# Side-chain chemistry at an antibody interface with a YdhG-like protein

The site considered here, on a YdhG-like domain-containing protein from Flavobacteriaceae, mixes aromatic and aliphatic side chains with basic ones across strands and loops. A binder must cover the nonpolar surface without stranding charges and hydroxyl groups away from water or a polar partner. All structures and outcomes below come from structure prediction rather than measurement, and real binding may differ.

Target sequence: MNNTDAFFEKQEEPNKSVFLFLKNFIHQYHSEITLHLKWGLPYFYFKGKPLCYLWKEKKTNEPYLSFAKGPYLHHPALIQGDRKIFKILPINPNQDINLKLIEEILDEAIKLY

Starting antibody Fv: VH: QVQLQESGPGLVKPSETLSLTCTVSGFSDEFYFYHWVRQAPGKGLEWLGVINTDGATNYNTPFTSRLTISVDTSKNQFSLKLSSVTAADTAVYYCARDYDTAFAHWGQGTLVTVSS VL: EIVLTQSPDFQSVTPKEKVTITCRASQSVGNYLHWYQQKPDQSPKLLIKHASTLASGIPSRFSGSGSGTDFTLTINSLEAEDAATYYCQQTFGSHATFGQGTKLEIK

Co-folded model of the target and the binder:
């Protein structure tokens, strides 16, 4: 088991299922997307640059996707908050994942590269 | 172009919390990882942990129960808190920024002494 | 934890000589191995990144080689200013680790 697989296998439910699904979904979304573990976090790269990463909120433990080109992403579901360079898409682990929403954001994001 | 500068008290009593701040000049809108590293007198370098610009952290295993790293982008700062210190925590503390995992930018370091 | 073992711990060297320092990792780190120079009372300075790439502003007498588990830092013609402690660092895993250091002194 490589370091990336080990990260996903040790996540606790309900987040584990969400993380495993998003891992495969995003990795397969475009042939040029690669997955790397950087400092213990799973980052998706596109054309050698960070596209997004998977993590969870400290307070709520809820999953989110964080997108690297936040200022140039205008999808209304993305939240910037106090961030300068990232916008996040919160994922509710107790609901079906909204694939159309994620695809819309990924379509917008890869065009920036 | 980027410069890092550690600041904080140089003397901390045993059992208390060591608290340091790293101020980053030239703080960028781009994605970066920032690190804390320490060096006990006459000893080698010890990596403590990392934080990204979004606030996500990873800590070296021995420190997971005592270490907190945080970032405040409005002040161009990230910080370290190490709780329950002992004499073994006496060290020079460095902040650093990596580029593709290599630590190309370091602060000057600040000595923290843990003593009664 | 990935342990890095440097050799030697200490070396006393004559100017103009070739110096070789080795770093061995307990498991493969690919090319995620970096070298730093630290002079007394100074911050570490990046010398070599990713096993063999010379960092900006570093003299060409420094070079690095190796991959996987066995790495070498070479100083081809030692100068007096090269007296320092040298550290290797791996960054392949989730956590960084440093070697124990190699101190070079001038005879």
């Amino acid at each position: 088991m490589n370091n990336t697989d080990a990260f996903f296998e040790k996540q606790e439910e309900p987040n584990k299922s969400v993380f495993l699904f998003l891992k495969n979904f995003i990795h397969q979304y475009h042939s040029e997307i690669t997955l790397h573990l950087k400092w213990g976090l799973p980052y998706f790269y596109f054309k050698g640059k960070p596209l997004c990463y998977l993590w969870k909120e400290k307070k709520t433990n809820e999953p989110y996707l964080s997108f690297a080109k936040g200022p140039y992403l205008h999808h209304p579901a993305l939240i910037q908050g106090d961030r300068k360079i990232f916008k996040i898409l919160p994922i509710n682990p107790n609901q079906d994942i909204n694939l159309k929403l994620i695809e819309e954001i990924l379509d917008e994001a890869i065009k920036l590269y | 172009q980027v410069q890092l500068q550690e600041s904080g008290p140089g003397l901390v009593k045993p059992s208390e919390t060591l608290s340091l701040t790293c101020t980053v000049s030239g703080f960028s809108d781009e994605f970066y990882f920032y690190h804390w590293v320490r060096q006990a007198p006459g000893k080698g370098l010890e990596w403590l942990g990392v934080i990204n610009t979004d606030g996500a952290t990873n800590y070296n295993t021995p420190f997971t129960s005592r270490l907190t790293i945080s970032v405040d982008t409005s002040k161009n700062q990230f910080s370290l808190k190490l709780s329950s210190v002992t004499a073994a925590d006496t060290a020079v503390y460095y902040c650093a920024r990596d580029y593709d995992t290599a630590f190309a930018h370091w602060g000057q370091g600040t000595l923290v002494t843990v003593s009664s | 934890e990935i342990v890095l073992t440097q050799s030697p711990d200490f070396q006393s060297v004559t100017p103009k000589e070739k110096v070789t320092i080795t770093c061995r990792a307990s498991q493969s780190v690919g090319n995620y191995l970096h070298w730093y120079q630290q002079k007394p009372d100074q911050s570490p300075k990046l010398l070599i990144k990713h096993a063999s790439t010379l960092a900006s502003g570093i003299p060409s007498r420094f070079s690095g080689s190796g991959s996987g588990t066995d790495f070498t830092l070479t100083i081809n013609s030692l100068e007096a200013e090269d007296a320092a402690t040298y550290y290797c660092q791996q960054t392949f895993g989730s956590h960084a680790t440093f070697g124990q250091g190699t101190k070079l002194e001038i005879k």

Binder residues carry the prefix H: (heavy chain) or L: (light chain), and target residues have none. Numbering is sequential along each chain. Each variant is made from, and compared with, the reference, meaning the best design so far.

## 1. H:Asp54 and L:Ser94

Mutating H:aspartate 54 to phenylalanine in CDR-H2 and L:serine 94 to asparagine in CDR-L3 is predicted to be harmful. In the reference, H:Asp54 hydrogen-bonds to Tyr53 and Ser66 and forms a salt bridge with Arg83, while L:Ser94 only grazes Trp39 and Gly40. Phenylalanine cannot supply those polar bonds, which may explain the result, but the variant cannot be placed reliably on the target.

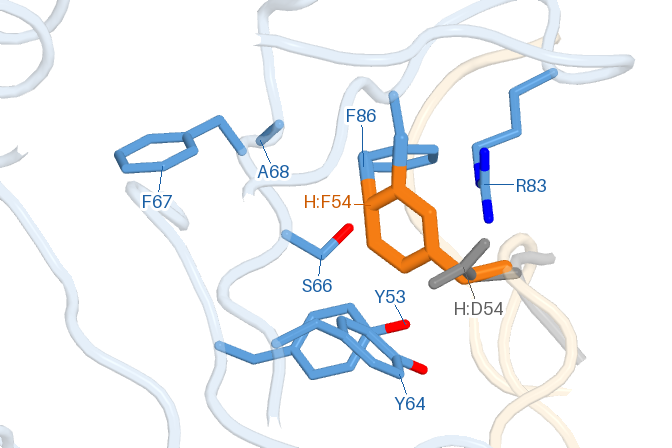
H:aspartate 54 (gray) to phenylalanine (orange), with target residues including Tyr53, Ser66 and Arg83 in blue. Dashes in these pictures mark polar contacts in a single prediction; only those that persist from model to model count as bonds in the text.

## 2. H:Glu30 and L:Thr91

With H:glutamate 30 to aspartate in CDR-H1 and L:threonine 91 to phenylalanine in CDR-L3, the variant comes out far behind in the prediction. H:Glu30 scarcely reaches Ile85, whereas L:Thr91 rests against Trp39. A phenyl ring might crowd that tryptophan, although the new pose is too uncertain to show it.

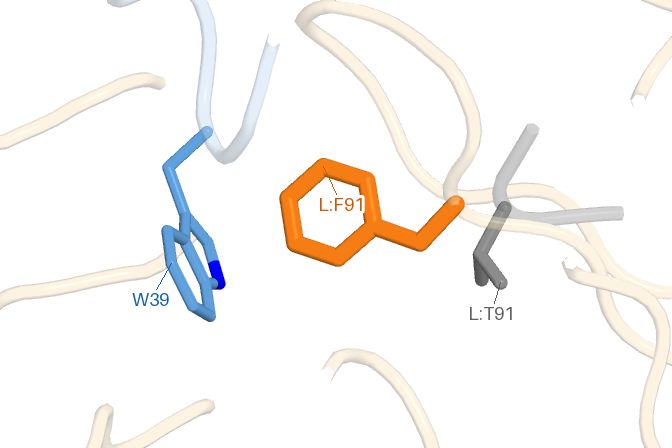
L:threonine 91 to phenylalanine, beside Trp39.

## 3. H:Phe27 and H:Phe33

The CDR-H1 mutations H:phenylalanine 27 to glutamine and H:phenylalanine 33 to tryptophan are together predicted to be harmless, but bring no gain and are not kept. H:Gln27 gives up a marginal contact with Lys84, and H:Trp33 covers Lys38, Trp39 and Tyr43 as phenylalanine does. Either ring appears to serve, even though H:Asn52 loses its hydrogen bond to Tyr53.

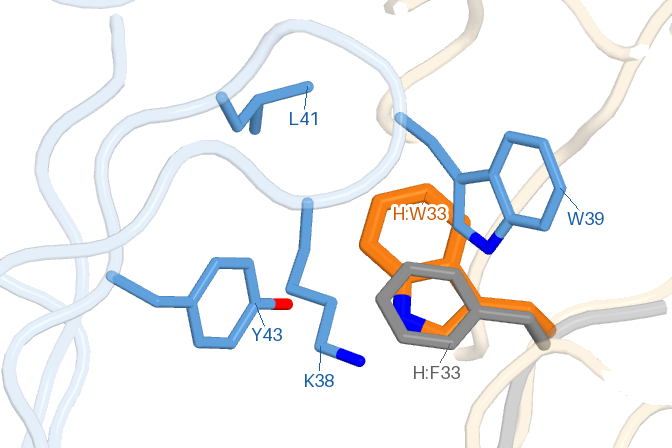
H:phenylalanine 33 to tryptophan, with Lys38, Trp39, Leu41 and Tyr43.

## 4. H:Ala56

The single CDR-H2 mutation H:alanine 56 to valine is predicted to be helpful and enters the reference. Alanine hardly reaches the strand residues Leu41, Tyr53 and Trp55, whereas valine settles against them, plausibly filling a hydrophobic gap. Elsewhere, H:Asp29 gains a salt bridge with Lys69, H:Glu30 meets Pro50, and H:Phe31 meets Tyr45.

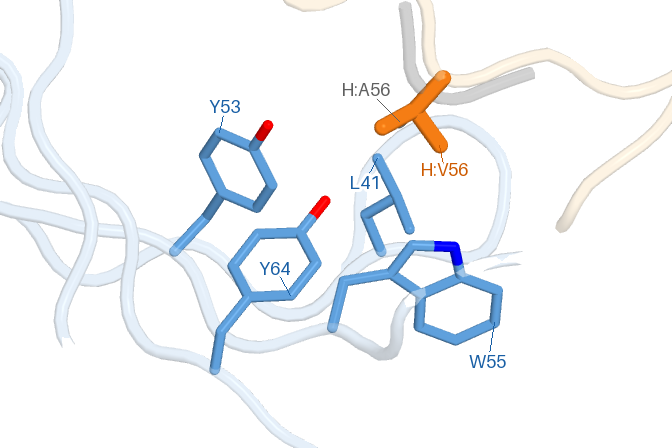
H:alanine 56 to valine, with Leu41, Tyr53, Trp55 and Tyr64.

## 5. H:Phe27 and L:Ala96

Combining H:phenylalanine 27 to tryptophan with L:alanine 96 to valine in CDR-L3 is predicted to be very harmful. H:Trp27 finds no lasting contact where phenylalanine brushes Ile85, and L:Val96, like alanine, touches Trp39. L:Tyr32 gains a hydrogen bond to His36, but the CDR-H1 contacts acquired in variant 4 vanish. Extra bulk beside Trp39 may shift the binder, though neither mutation is tested alone.

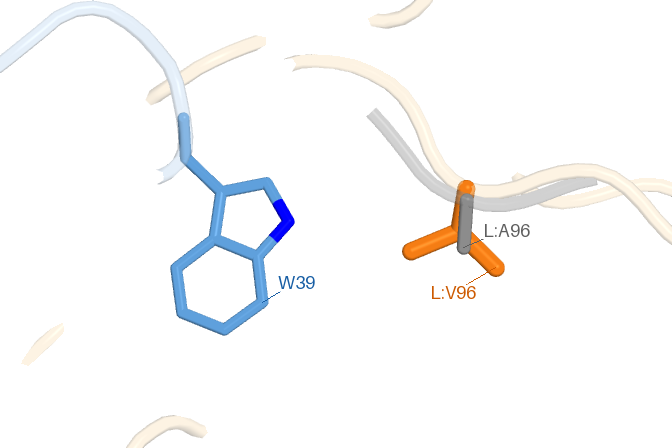
L:alanine 96 to valine beside Trp39, with the old binder superimposed on the new pose.

## 6. H:Phe31 and L:Phe92

Changing H:phenylalanine 31 to proline in CDR-H1 and L:phenylalanine 92 to asparagine in CDR-L3 puts the variant far ahead in the prediction, and both are carried forward. Proline keeps contact with Pro50, Ala68 and Phe86 while releasing Tyr43, Tyr45 and Cys52. L:Asn92 only skims Asn3, against which the old ring lies.

The contacts of H:Asp29 with Lys69 and H:Glu30 with Pro50 disappear, but H:Thr73 now leans on Lys84 and L:Gly93 gains a main-chain hydrogen bond with Trp39. Smaller side chains may let the loops seat better, although the credit cannot be divided between them.

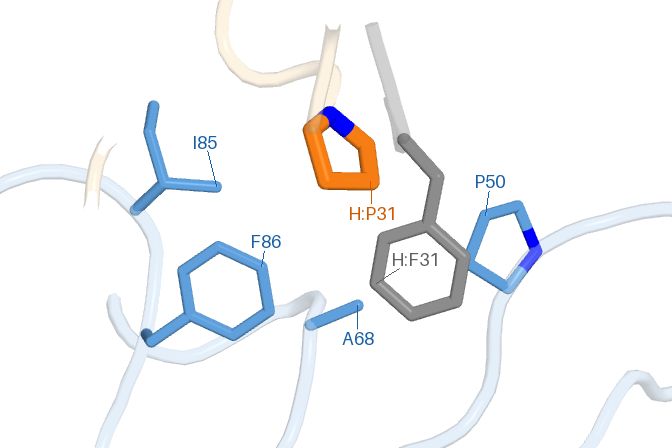
H:phenylalanine 31 to proline near Pro50, Ala68, Ile85 and Phe86, with the old binder superimposed on the new pose.

## 7. H:Val56 and H:Phe103

The variant carrying H:valine 56 to lysine and, in CDR-H3, H:phenylalanine 103 to valine falls far behind in the prediction. Lysine retains Trp55 but loses Leu41, and H:Val103 no longer holds Trp39. Hydrogen bonds from H:Asn52 to Tyr53 and H:Asp54 to Ser66 also break. A charge on a nonpolar patch and a missing ring beside Trp39 could each be costly.

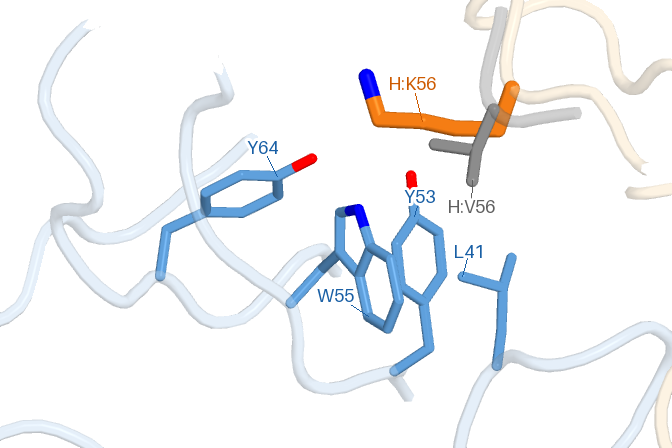
H:valine 56 to lysine, with Leu41, Tyr53, Trp55 and Tyr64.

## 8. H:Phe27

On its own, H:phenylalanine 27 to tyrosine is predicted to be harmless, leaving the reference unchanged. Neither ring engages the target consistently, so the added hydroxyl presumably has little to act on.

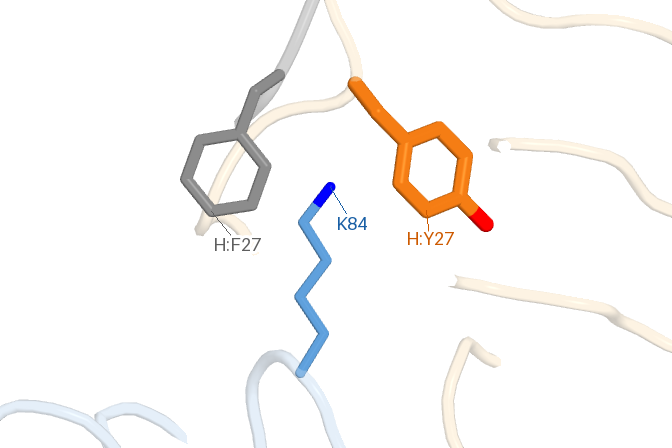
H:phenylalanine 27 to tyrosine, shown with Lys84.

## 9. H:Thr53 and H:Asp54

In CDR-H2, H:threonine 53 to valine with H:aspartate 54 to leucine is predicted to be strongly harmful. Valine keeps Ile85 and adds Phe86. Leucine lies against Tyr53, Arg83 and Phe86 but forfeits the aspartate's hydrogen bonds and salt bridge. As in variant 1, a nonpolar group seems a poor partner for the hydroxyls and charge here.

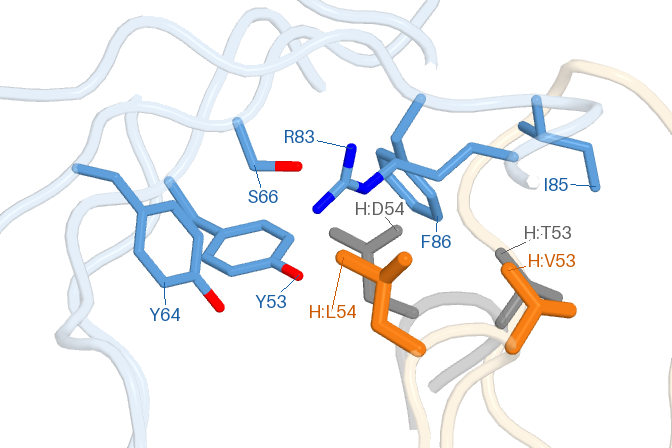
H:threonine 53 to valine and H:aspartate 54 to leucine, near Tyr53, Ser66, Arg83, Ile85 and Phe86.

## 10. H:Asn52 and H:Thr53

With H:asparagine 52 to glutamine and H:threonine 53 to aspartate in the same loop, the variant comes out ahead in the prediction and becomes the reference. Glutamine keeps the hydrogen bond to Tyr43, drops that to Tyr53, and lies along Tyr43 and Phe86. H:Asp53, like threonine, contacts Ile85. The longer amide's packing may contribute, but the contacts do not fully explain the gain, since H:Asp54 loses its bonds to Ser66 and Arg83.

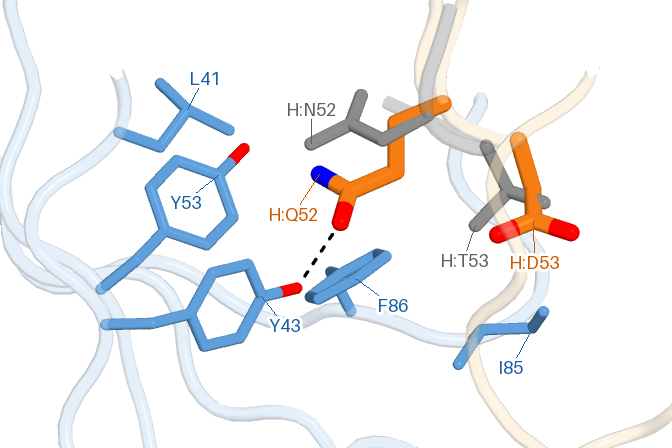
H:asparagine 52 to glutamine and H:threonine 53 to aspartate, near Tyr43, Tyr53, Ile85 and Phe86.

## 11. H:Pro31 and H:Asn58

Pairing H:proline 31 to leucine with H:asparagine 58 to alanine in CDR-H2 is predicted to be harmful. Leucine keeps Pro50 and Phe86 but exchanges Ala68 and Ile85 for Tyr43. Alanine cannot make the asparagine's hydrogen bond to the Trp39 backbone. Either the lost bond or renewed bulk in CDR-H1 could be responsible.

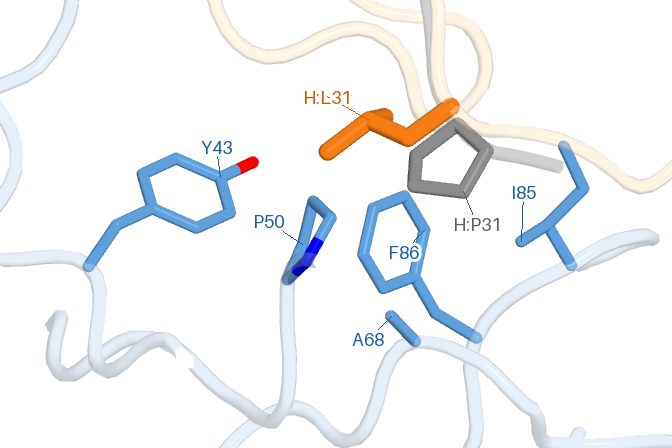
H:proline 31 to leucine, with Tyr43, Pro50, Ala68, Ile85 and Phe86.

## 12. H:Asp54 and H:Asp100

Mutating H:aspartate 54 to tryptophan and, in CDR-H3, H:aspartate 100 to glutamate leaves the variant far behind in the prediction. Glutamate preserves the salt bridge with Lys38 and also reaches Tyr45 and Pro50. Tryptophan rests on Arg83, abandoning the Tyr53 hydrogen bond and the Phe86 contact. Variants 1 and 9 make the loss of H:Asp54 the likelier cause, without proving it.

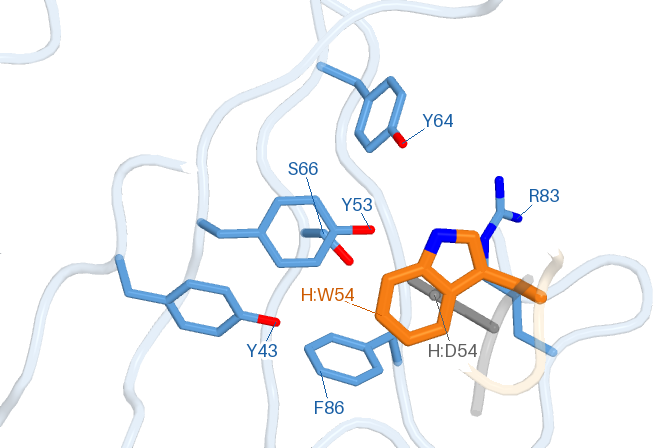
H:aspartate 54 to tryptophan, near Tyr53, Ser66, Arg83 and Phe86.

## 13. H:Pro31 and H:Gln52

The variant with H:proline 31 to aspartate and H:glutamine 52 to asparagine comes out about level in the prediction and is not retained. H:Asp31 keeps Pro50, Ala68 and Phe86, hydrogen-bonds to Tyr43, and takes over the Lys38 salt bridge from H:Asp100. H:Asn52 bonds to Tyr53 instead of Tyr43. These exchanges appear roughly to cancel.

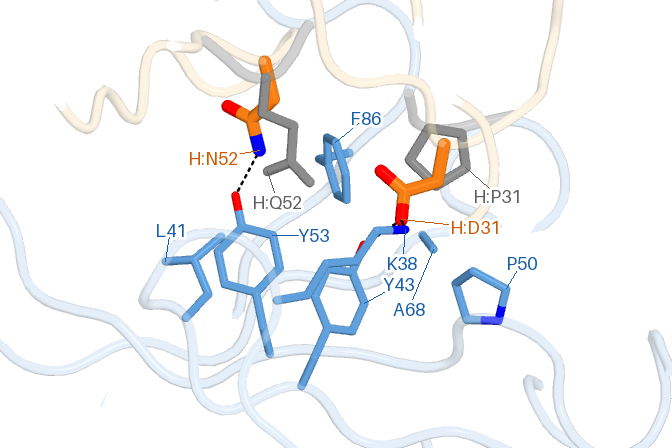
H:proline 31 to aspartate and H:glutamine 52 to asparagine, near Lys38, Tyr43, Pro50, Tyr53 and Phe86.

## 14. H:Asp98

The lone CDR-H3 mutation H:aspartate 98 to glutamate is predicted to be harmful. Both acids touch and hydrogen-bond to Trp39, but with glutamate, H:Thr101 loses Trp39, H:Phe33 loses Leu41, and L:Asn92 loses a hydrogen bond to Asn3. Since the charge is unchanged, the extra methylene probably disturbs a close fit.

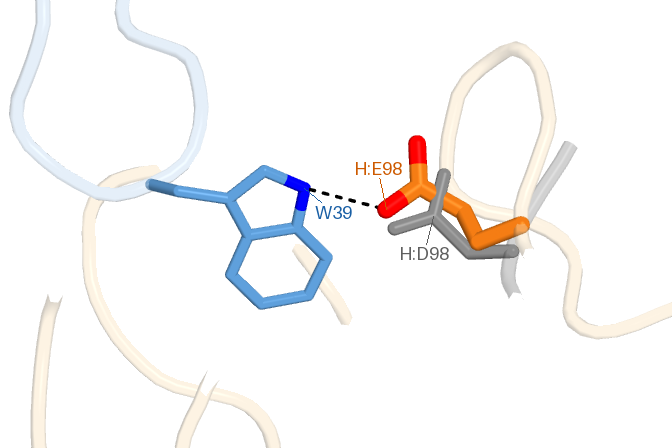
H:aspartate 98 to glutamate, beside Trp39.

## 15. H:Asp98 and L:Asn92

Together, H:aspartate 98 to lysine and L:asparagine 92 to glycine are predicted to be severely harmful. They remove side chains that hydrogen-bond to Trp39 and Asn3, respectively. Lysine is longer than aspartate and cannot accept a hydrogen bond from the indole, but without a dependable pose this explanation remains tentative.

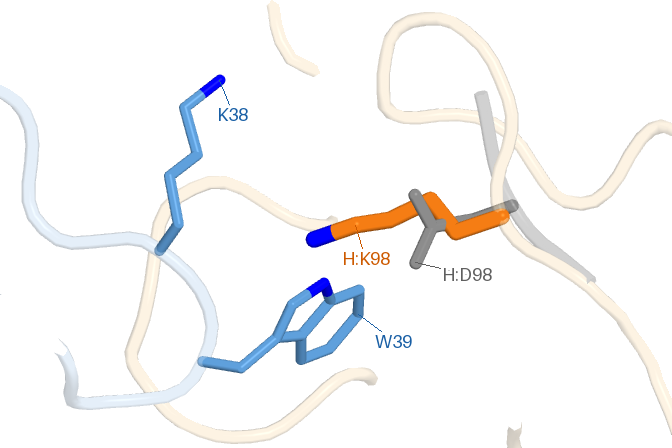
H:aspartate 98 to lysine near Lys38 and Trp39, with the variant superimposed on the earlier design's pose.

## The resulting design and the preferences of the site

Variant 10 is the best overall and comes out far ahead of the starting design in the prediction, with a confidently modelled interface. Its new residues are H:Pro31, H:Gln52, H:Asp53, H:Val56 and L:Asn92.

Final sequence: VH: QVQLQESGPGLVKPSETLSLTCTVSGFSDEPYFYHWVRQAPGKGLEWLGVIQDDGVTNYNTPFTSRLTISVDTSKNQFSLKLSSVTAADTAVYYCARDYDTAFAHWGQGTLVTVSS VL: EIVLTQSPDFQSVTPKEKVTITCRASQSVGNYLHWYQQKPDQSPKLLIKHASTLASGIPSRFSGSGSGTDFTLTINSLEAEDAATYYCQQTNGSHATFGQGTKLEIK

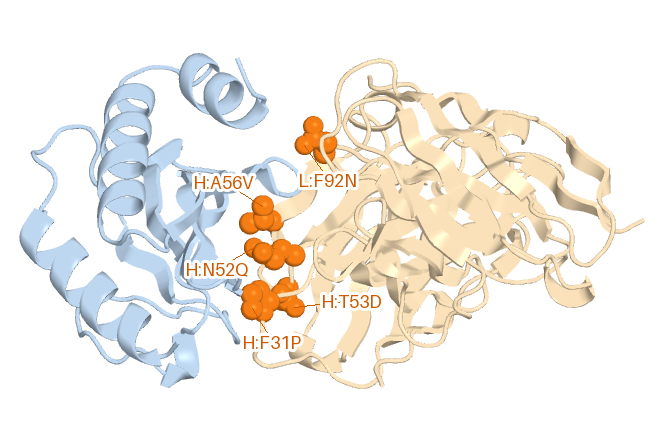
The final complex, with the target in pale blue, the binder in pale orange and side chains that differ from the start as orange spheres.

The predictions favor a snug enclosure for the target's Trp39. It is lined by H:Phe33, H:His35, H:Trp47, H:Val50, H:Thr101, H:Phe103, L:Thr91 and L:Ala96, with hydrogen bonds from H:Asp98, H:Asn58 and the L:Gly93 backbone. The clearest preferences, each isolated by a single mutation, are the short acid at H:98 and, outside this enclosure, a compact branched hydrophobe at H:56 facing Leu41 and Trp55.

Paired mutations suggest, less firmly, a compact residue at H:31, an aromatic ring at H:33, amides at H:52 and L:92, and an aspartate at H:54 bonding to Tyr53. An acid at either H:100 or H:31 can pair with Lys38, while H:27 offers little. The predictions argue against longer side chains at H:98 and, subject to the same doubt about pairs, against hydrophobes at H:54, lysine at H:56, added bulk at L:91 or L:96, and trimming H:Asn58 or H:Phe103.